# Designing a minibinder for a Daphnia peptidase domain

A phenylalanine at the end of a helix offers its aromatic ring to any approaching binder, with isoleucines and tryptophans extending the greasy surface around it. This site belongs to a peptidase M13 C-terminal domain-containing protein from Daphnia pulex.

The target sequence: MSFIHLSIPRYMTYGNLGVVIGHEIVHGFDVNGRRYDRHGNMTQWWSESLMREFSQRADCFIQQYAAFTIDHIDKPIDGNRTLGENVCDSGGLAHAWTAYKSNSKSGGEEIRSPEYRLPGVNYTDDQLFFITYGQIWCEVLNGDGYEKYTKEAHSPGKYRANGVLQNSPTFSQVFNCPLDSPMNPANKCQLWS

The starting minibinder, 63 residues long: MDLKELVAEILFSFMEKISKTLSDEDFINLIKHLLKSERIPESFKPIIRKAFRALFGDDSPLQ

Computed backbone of the complex, before any changes:
Amino acid sequence: MSFIHLSIPRYMTYGNLGVVIGHEIVHGFDVNGRRYDRHGNMTQWWSESLMREFSQRADCFIQQYAAFTIDHIDKPIDGNRTLGENVCDSGGLAHAWTAYKSNSKSGGEEIRSPEYRLPGVNYTDDQLFFITYGQIWCEVLNGDGYEKYTKEAHSPGKYRANGVLQNSPTFSQVFNCPLDSPMNPANKCQLWS
Amino acid sequence: MDLKELVAEILFSFMEKISKTLSDEDFINLIKHLLKSERIPESFKPIIRKAFRALFGDDSPLQ
Repeated sequence: MSFIHLSIPRYMTYGNLGVVIGHEIVHGFDVNGRRYDRHGNMTQWWSESLMREFSQRADCFIQQYAAFTIDHIDKPIDGNRTLGENVCDSGGLAHAWTAYKSNSKSGGEEIRSPEYRLPGVNYTDDQLFFITYGQIWCEVLNGDGYEKYTKEAHSPGKYRANGVLQNSPTFSQVFNCPLDSPMNPANKCQLWS
Repeated sequence: MDLKELVAEILFSFMEKISKTLSDEDFINLIKHLLKSERIPESFKPIIRKAFRALFGDDSPLQ
């Protein structure tokens, strides 16, 4: 006797698991172009000009996230503390997307049959990839639950979705976001994306 | 869906981007340090080498 396996849509696999994998891959690379040896000594593997360029790119994320306010409390996100995670979120999304769009030799494109679409919605599979991503960070907290973000390494879920998507040119293309709209700022941060 | 295949696809996308962003020297040095790192699981290092060979033709620069 065989069990019938329902195929998971390709956009769902890449928009969820793929993004998480991409996030961890970016963590595996030194996001500041620096590495520490087993004695804690800082070593630098990059040229000085490359280090300056990537420091400028990192500063973009620092300043952008510091302009976001934690819901229900009147405090900004700490852009320095959250930098590493914010860069990994953007890199993870970008590379999961590229993998999702690559020539599909798997049956993944065939999984996009109408039976796997959400009832009553008319989104493309590309739009559903980004919707899947946004759903990762859905959270409901009381006001006290937001206080943790004054110390967390991760940005609040709202900005792990919206901040990352604001930096994604592909998100804006897929949803036809007007330039300079809230989700499509002209100035976008990128480092490893 | 094979998890290793998903990892390899996303890793290749990342390494391809980085290889075009960095000079060849900086990219090779980065990959050499990753392959020596204890933070990277040993099971992922062959995937990294395979991606490098796909981008550079062989992995002799990593020696």

None of these binders has been made or assayed, so every structure and binding effect here is a prediction.

In the starting model, the binder's first helix runs from target Tyr14 past Ile21, Ile25 and His95 to Trp192. Its second helix lies near target Trp45, and both helices touch that phenylalanine, Phe29. Each design makes substitutions in the baseline, the best binder so far, and is compared with it. Substitutions carry forward only when a design becomes the new baseline.

1. What happens with Leu6 to Arg, Phe14 to Met, Leu30 to Phe and Leu34 to Phe? Prediction: the design underperforms badly in silico. In the baseline, Leu6 rests against target Tyr14, Leu17 and Ile21, while the other three residues all meet target Phe29. The variant cannot be placed reliably on the target, so its contacts are unknown. A charge on a greasy patch and crowding around Phe29 are both plausible causes.

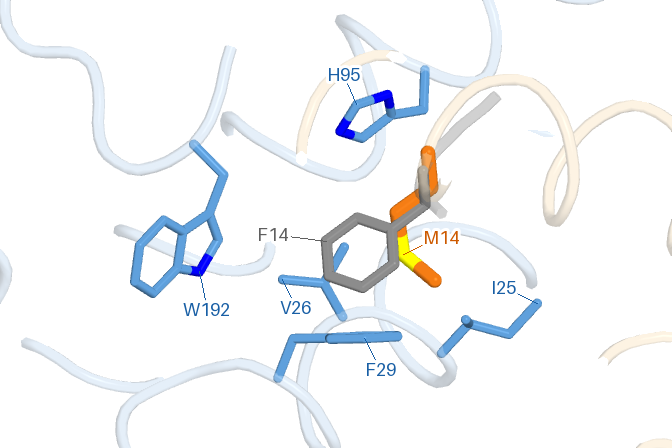
Binder Phe14 to Met, with the old side chain in gray, the new one in orange, and target Ile25, Val26, Phe29, His95 and Trp192 in blue. Only one of the repeated predictions is pictured each time, with dashes for its possible hydrogen bonds; a bond that most other predictions lack is treated as absent in the text.

2. How does the binder fare with Leu3 to Met, Val7 to Thr, Glu9 to Met and Asp26 to Asn? Prediction: it is a far poorer predicted binder. Met3 settles against target Leu17 and Ile21, and Asn26 trades contact with target Leu50 for hydrogen bonds to Ser49 and Glu53. However, Met9 gives up the hydrogen bond to target Tyr14 to lie against Ala99, and Thr7 brings a hydroxyl beside nonpolar target Ile21. Those first-helix costs may outweigh the gains.

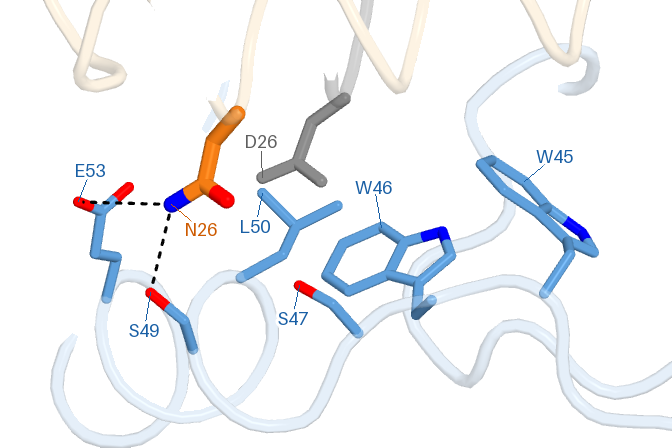
Binder Asp26 to Asn, with target Ser47, Ser49, Leu50 and Glu53.

3. What does Ser13 to Glu do in the first helix? Prediction: the substitution is computed to be unfavorable. Serine hydrogen-bonds to target His95 and also touches Thr98. Glutamate reaches target Thr98 and Ala99 but loses His95, suggesting that the short hydroxyl side chain is better sized for the histidine.

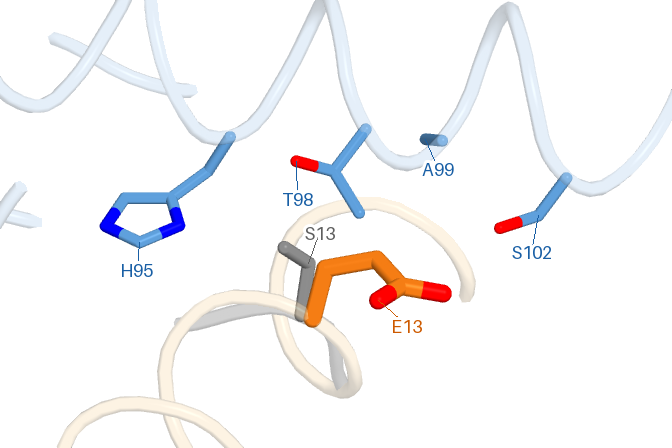
Binder Ser13 to Glu, with target His95, Thr98, Ala99 and Ser102.

4. What about Met1 to Gln, at the binder's tip? Prediction: this design is expected to be a weaker binder. Methionine has no consistent target partner in this baseline, and glutamine only grazes target Thr13 and Tyr14. The contacts do not explain the decline.

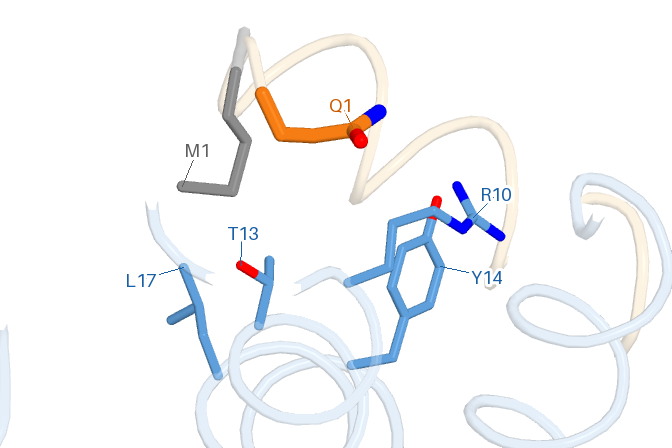
Binder Met1 to Gln, near target Arg10, Thr13, Tyr14 and Leu17.

5. How does the second helix respond to Ile31 to Phe? Prediction: the substitution is predicted to destabilize the complex greatly. Both side chains touch target Phe29, so no lost contact accounts for the result. A larger, rigid ring may fit poorly among the binder residues already gathered there.

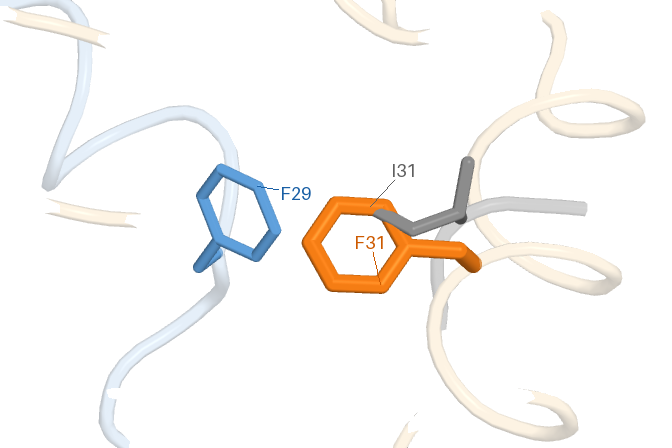
Binder Ile31 to Phe, beside target Phe29.

6. What comes of combining Glu9 to Gln, Ile10 to Val, Ile18 to Gln and Leu30 to Met? Prediction: the design outperforms the baseline in silico and replaces it, so all four carry forward. Gln9 keeps the hydrogen bond to target Tyr14 and adds one to Asn103. Gln18 still lies against target Trp192 and now bonds to its backbone, which an isoleucine side chain cannot do. Flexible Met30 touches target Trp45 as well as Phe29. The smaller Val10 retains target Ile21, Ile25 and His95 but loses Gly18 and Ala96. The added hydrogen bonds may help, though no substitution can be credited alone.

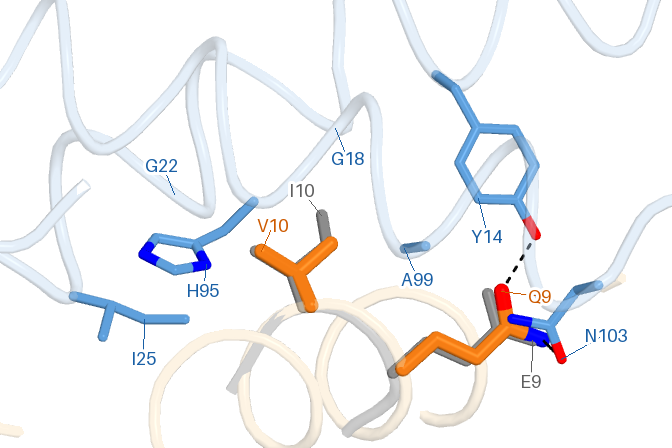
Binder Ile10 to Val and Glu9 to Gln, with target Tyr14, Ile25, His95 and Asn103.

7. What follows from the loop substitutions Met1 to Tyr, Ser37 to Leu, Arg39 to Val and Ile40 to Ser? Prediction: much weaker binding is expected. Residue 1 moves from target Tyr14 to Thr13 and Leu17, and Leu37 sits more snugly on target Gly28. Meanwhile, residues 39 and 40 let go of target His27 and Gly28, respectively. Loosening this part of the loop may cost more than the new packing repays.

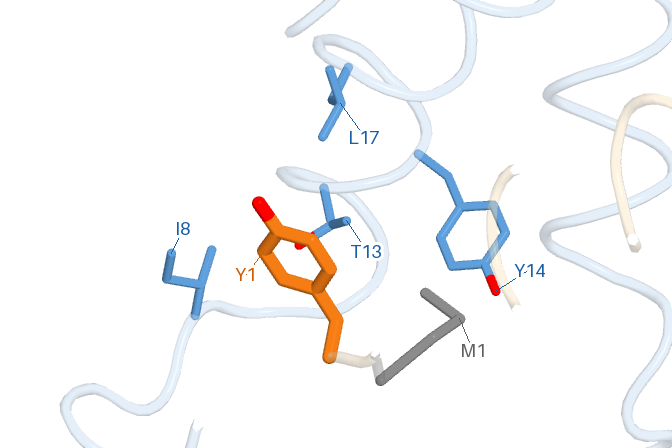
Binder Met1 to Tyr, with target Ile8, Thr13, Tyr14 and Leu17.

8. Where do Leu6 to Glu, Leu11 to Ile, Lys17 to Arg and Asn29 to Ser lead? Prediction: the set is computed to be strongly unfavorable. Ile11 keeps target Ile25, and Arg17 keeps target His95 and Ser193, while the shorter Ser29 nearly loses target Trp45. Glu6 withdraws from target Leu17, Gly18 and Ile21, touching only Thr13 and Tyr14. A carboxylate suits that nonpolar patch poorly, making it a likely contributor.

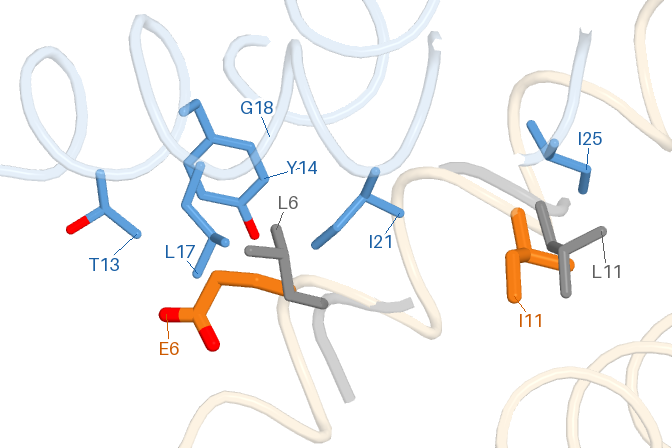
Binder Leu6 to Glu and Leu11 to Ile, with target Tyr14, Leu17, Ile21 and Ile25.

9. What is the effect of Phe14 to Thr alone? Prediction: the design falls far short of the baseline in silico. From the first helix, phenylalanine spans target Ile25, Val26, Phe29 and His95. Threonine reaches only His95, and neighboring binder Ser13 loses its hydrogen bond to that histidine. A small, polar side chain apparently cannot fill this largely hydrophobic pocket.

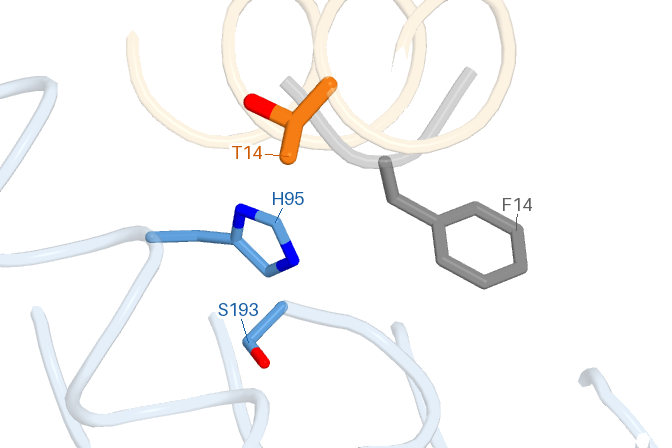
Binder Phe14 to Thr, with the old binder laid onto the new pose beside target His95 and Ser193.

10. And Leu34 to Val, in the second helix? Prediction: this is a better predicted binder, and it becomes the baseline. Valine still touches target Phe29. Binder Leu11 and Met15 now reach that ring too, and binder His33 gains a hydrogen bond to target Asp30, although some packing near the start of the first helix is lost. The shorter side chain may let its neighbors settle closer around the ring.

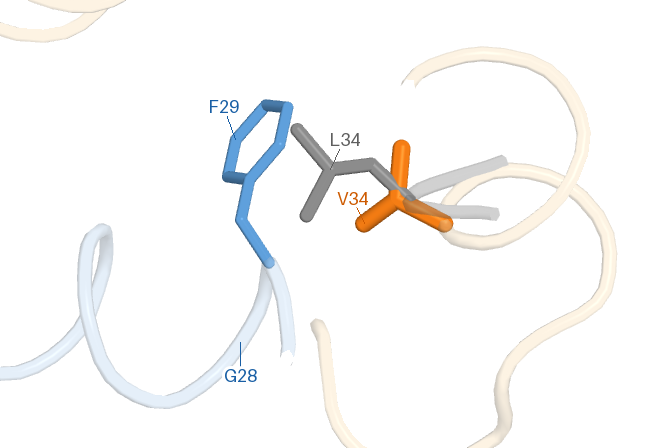
Binder Leu34 to Val, beside target Gly28 and Phe29.

11. How does Val34 to Pro compare? Prediction: it is predicted to destabilize the complex severely. Valine sits against target Phe29, whereas the proline variant yields no trustworthy bound arrangement. Proline lacks the backbone NH used in helical hydrogen bonding, so it may distort this part of the second helix.

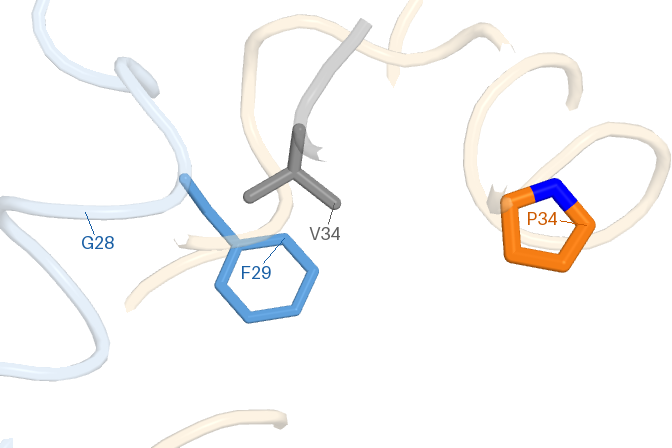
Binder Val34 to Pro, with the variant laid onto the earlier pose beside target Gly28 and Phe29.

12. What do Val10 to Ala, Met15 to Leu, Lys17 to Glu and Ile40 to Thr do together? Prediction: the result is a much poorer predicted binder. Leu15 preserves contact with target Phe29, but Ala10 only brushes target Ile25 and His95, where valine sat firmly. Glu17 stays by His95 but cannot donate lysine's hydrogen bond to the target Ser193 backbone, and Thr40 leaves target Gly28 and Phe29. These losses probably add up.

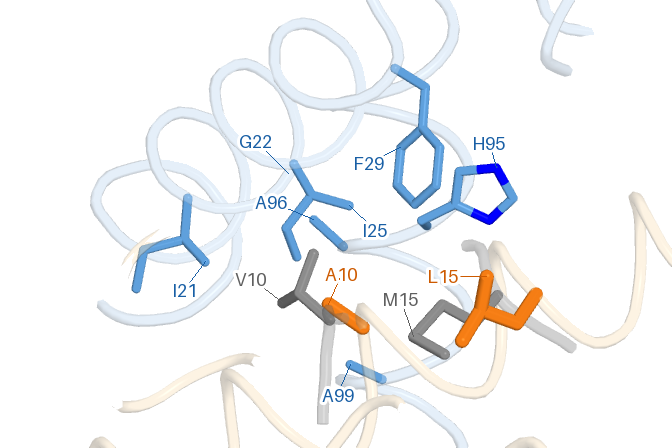
Binder Val10 to Ala and Met15 to Leu, with target Ile25, Phe29, His95 and Ala99.

13. What if the substitutions are Val7 to Ser, Gln18 to Phe, Ile31 to Asp and Ile40 to Arg? Prediction: the design underperforms by a wide margin in silico. With no dependable model of this complex, only the old contacts offer clues. Val7 meets target Ile21, Ile40 covers target Gly28 and Phe29, and Ile31 skims that ring, so making them polar or charged plausibly undermines hydrophobic packing. Phe18 also lacks the amide that bonds to the target Trp192 backbone.

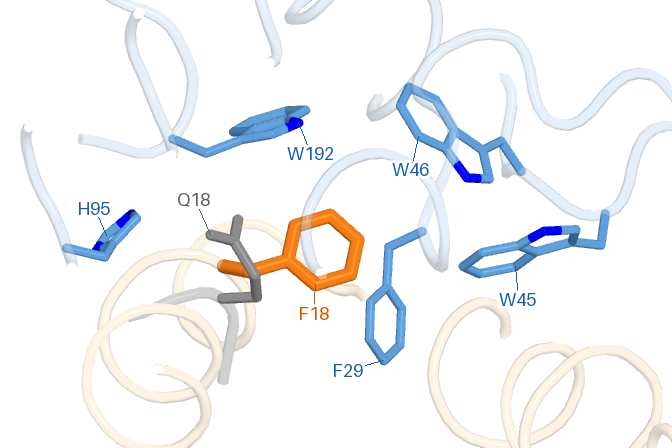
Binder Gln18 to Phe, with target Phe29, Trp45, His95 and Trp192.

14. How does Leu6 to Met play out? Prediction: computed binding is essentially unchanged, and the baseline keeps leucine. Methionine covers the same target Tyr14, Leu17, Gly18 and Ile21 and adds Thr13, while binder Gln9 shifts its packing from target Tyr14 to Ala99. This patch seems to accept either nonpolar side chain, and an extra contact need not bring a gain.

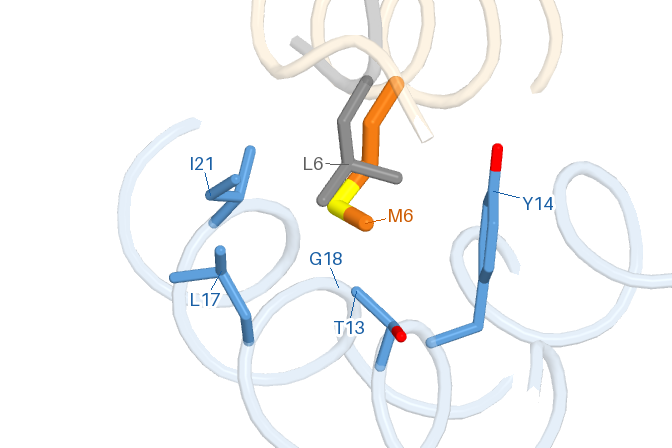
Binder Leu6 to Met, with target Thr13, Tyr14, Leu17, Gly18 and Ile21.

15. What results from Gln9 to Ile, Gln18 to Leu, Arg39 to Gln and Phe44 to Ser? Prediction: the combination is computed to be unfavorable. Ile9 touches target Ala99 instead of bonding to Tyr14 and Asn103. Leu18 meets target Phe29 and Trp192 but forfeits the backbone hydrogen bond. Gln39 loses arginine's salt bridge to target Asp30, and Ser44, in the third helix, loses a faint touch on target Ile25. The new greasy contacts seem not to replace the polar ones.

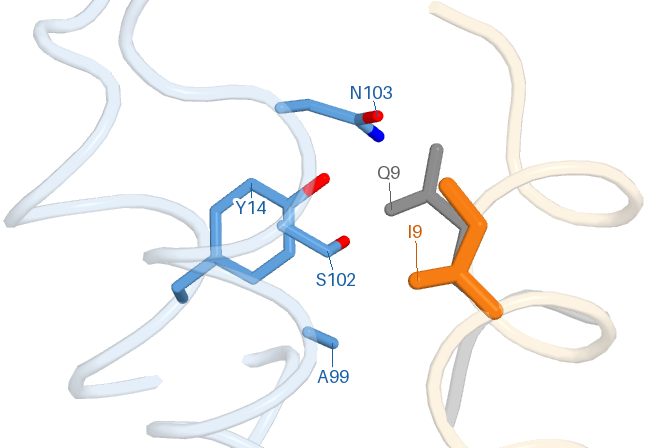
Binder Gln9 to Ile, with target Tyr14, Ala99, Ser102 and Asn103.

16. How about Met1 to Arg, Leu22 to Arg, Arg39 to Lys and Phe44 to Val? Prediction: a weaker binder is expected. In its loop, Arg22 keeps target Leu50 and forms a salt bridge with Glu53, but leaves Trp192. Lys39 bonds to the target His27 backbone instead of pairing with Asp30, and remains near positively charged Arg35. Arg1 loses target Tyr14, and Val44 finds no steady partner. The new salt bridge apparently does not offset what is given up.

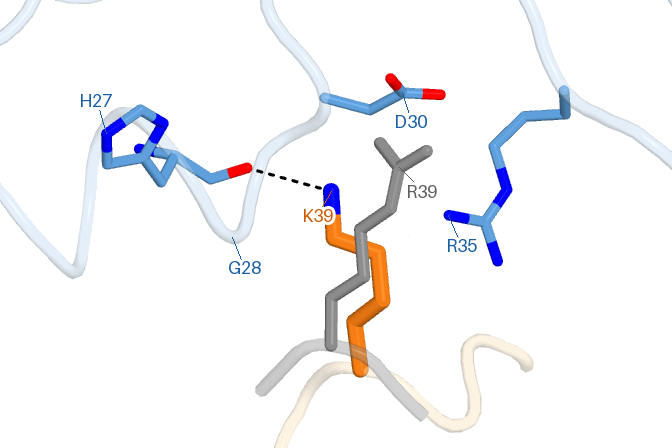
Binder Arg39 to Lys, with target His27, Gly28, Asp30 and Arg35.

17. What does Phe14 to Val change? Prediction: the design underperforms in silico. Valine keeps target Ile25, Phe29 and His95 but misses Val26. Binder Lys17 and Gln18 find new contacts while losing their hydrogen bonds to the target backbone at Ser193 and Trp192. The setback is milder than threonine's against an earlier baseline, suggesting that both nonpolar character and bulk matter here.

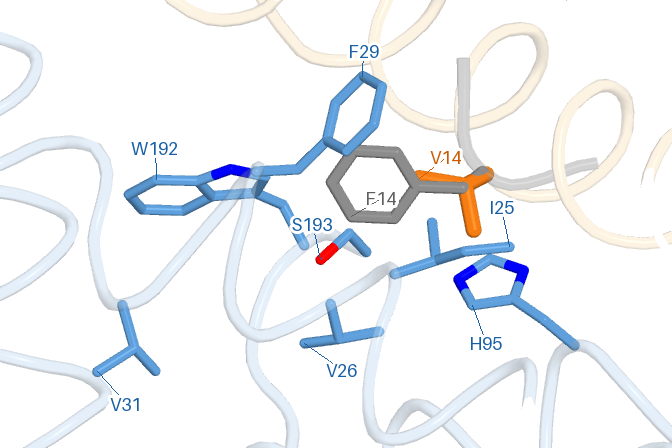
Binder Phe14 to Val, with target Ile25, Val26, Phe29, His95 and Trp192.

18. What happens with Val34 to Ala, Arg39 to Lys, Ile40 to Arg and Phe44 to Asn? Prediction: together they are predicted to destabilize the complex markedly. Ala34 still meets target Phe29, but Lys39 loses the salt bridge to target Asp30, and Asn44 has no lasting target contact. Arg40 abandons target Gly28 and Phe29 for a glancing touch on Asn32. Detachment of the loop is a plausible cause.

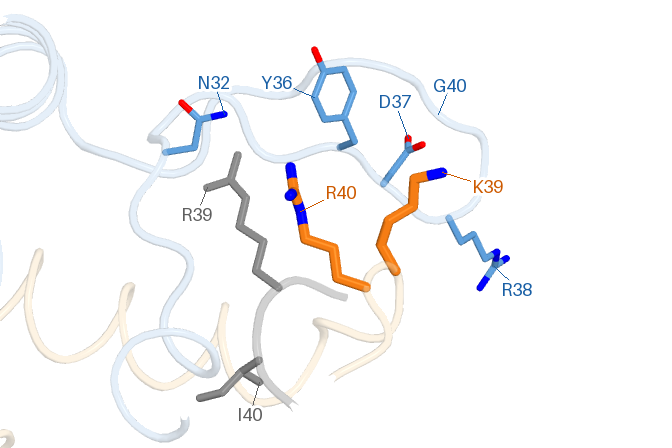
Binder Arg39 to Lys and Ile40 to Arg, with the old binder laid onto the new pose near target Asn32, Tyr36, Asp37 and Arg38.

Design 10 is the best overall and a better predicted binder than the start. It carries Glu9 to Gln, Ile10 to Val, Ile18 to Gln, Leu30 to Met and Leu34 to Val, and its interface is modelled with confidence.

The final sequence: MDLKELVAQVLFSFMEKQSKTLSDEDFINMIKHVLKSERIPESFKPIIRKAFRALFGDDSPLQ

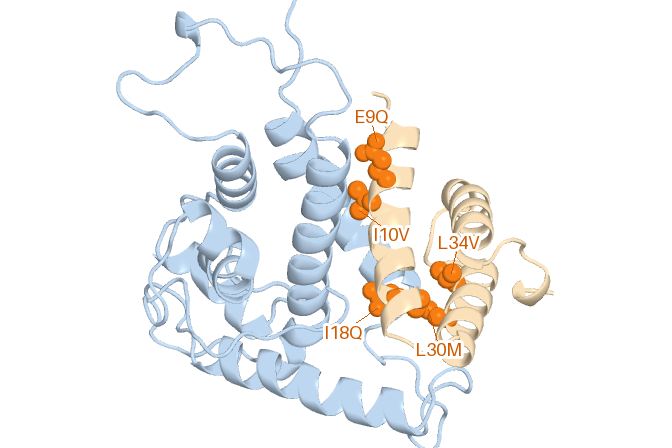
The whole final complex, with the target in pale blue, the binder in pale orange and the side chains that differ from the start as orange spheres.

What does this target want from a binder? The predictions favor a close hydrophobic fit around its Phe29, supplied by binder Leu11, Phe14, Met15, Met30, Val34, Ile40 and Ile48. Single substitutions give the clearest guidance: phenylalanine is favored over valine or threonine at position 14, valine over leucine at 34, and isoleucine over phenylalanine at nearby 31. Binder positions 6, 7 and 10 continue the nonpolar surface across target Leu17, Ile21 and Ile25, with leucine and methionine about equal at 6.

Around that core, the predictions favor well-placed polar groups, most directly binder Ser13 against target His95. Evidence from grouped substitutions is less certain, but supports binder Gln9 for target Tyr14 and Asn103, binder Lys17 and Gln18 for the target backbone at Ser193 and Trp192, and binder Arg39 for target Asp30.

The models argue against proline at binder position 34, glutamate at 13 and a small side chain at 14. Designs that put polar or charged residues at 6, 7 or 40 are also consistently much poorer predicted binders, though always alongside other substitutions, so the safer choice is to keep those positions hydrophobic.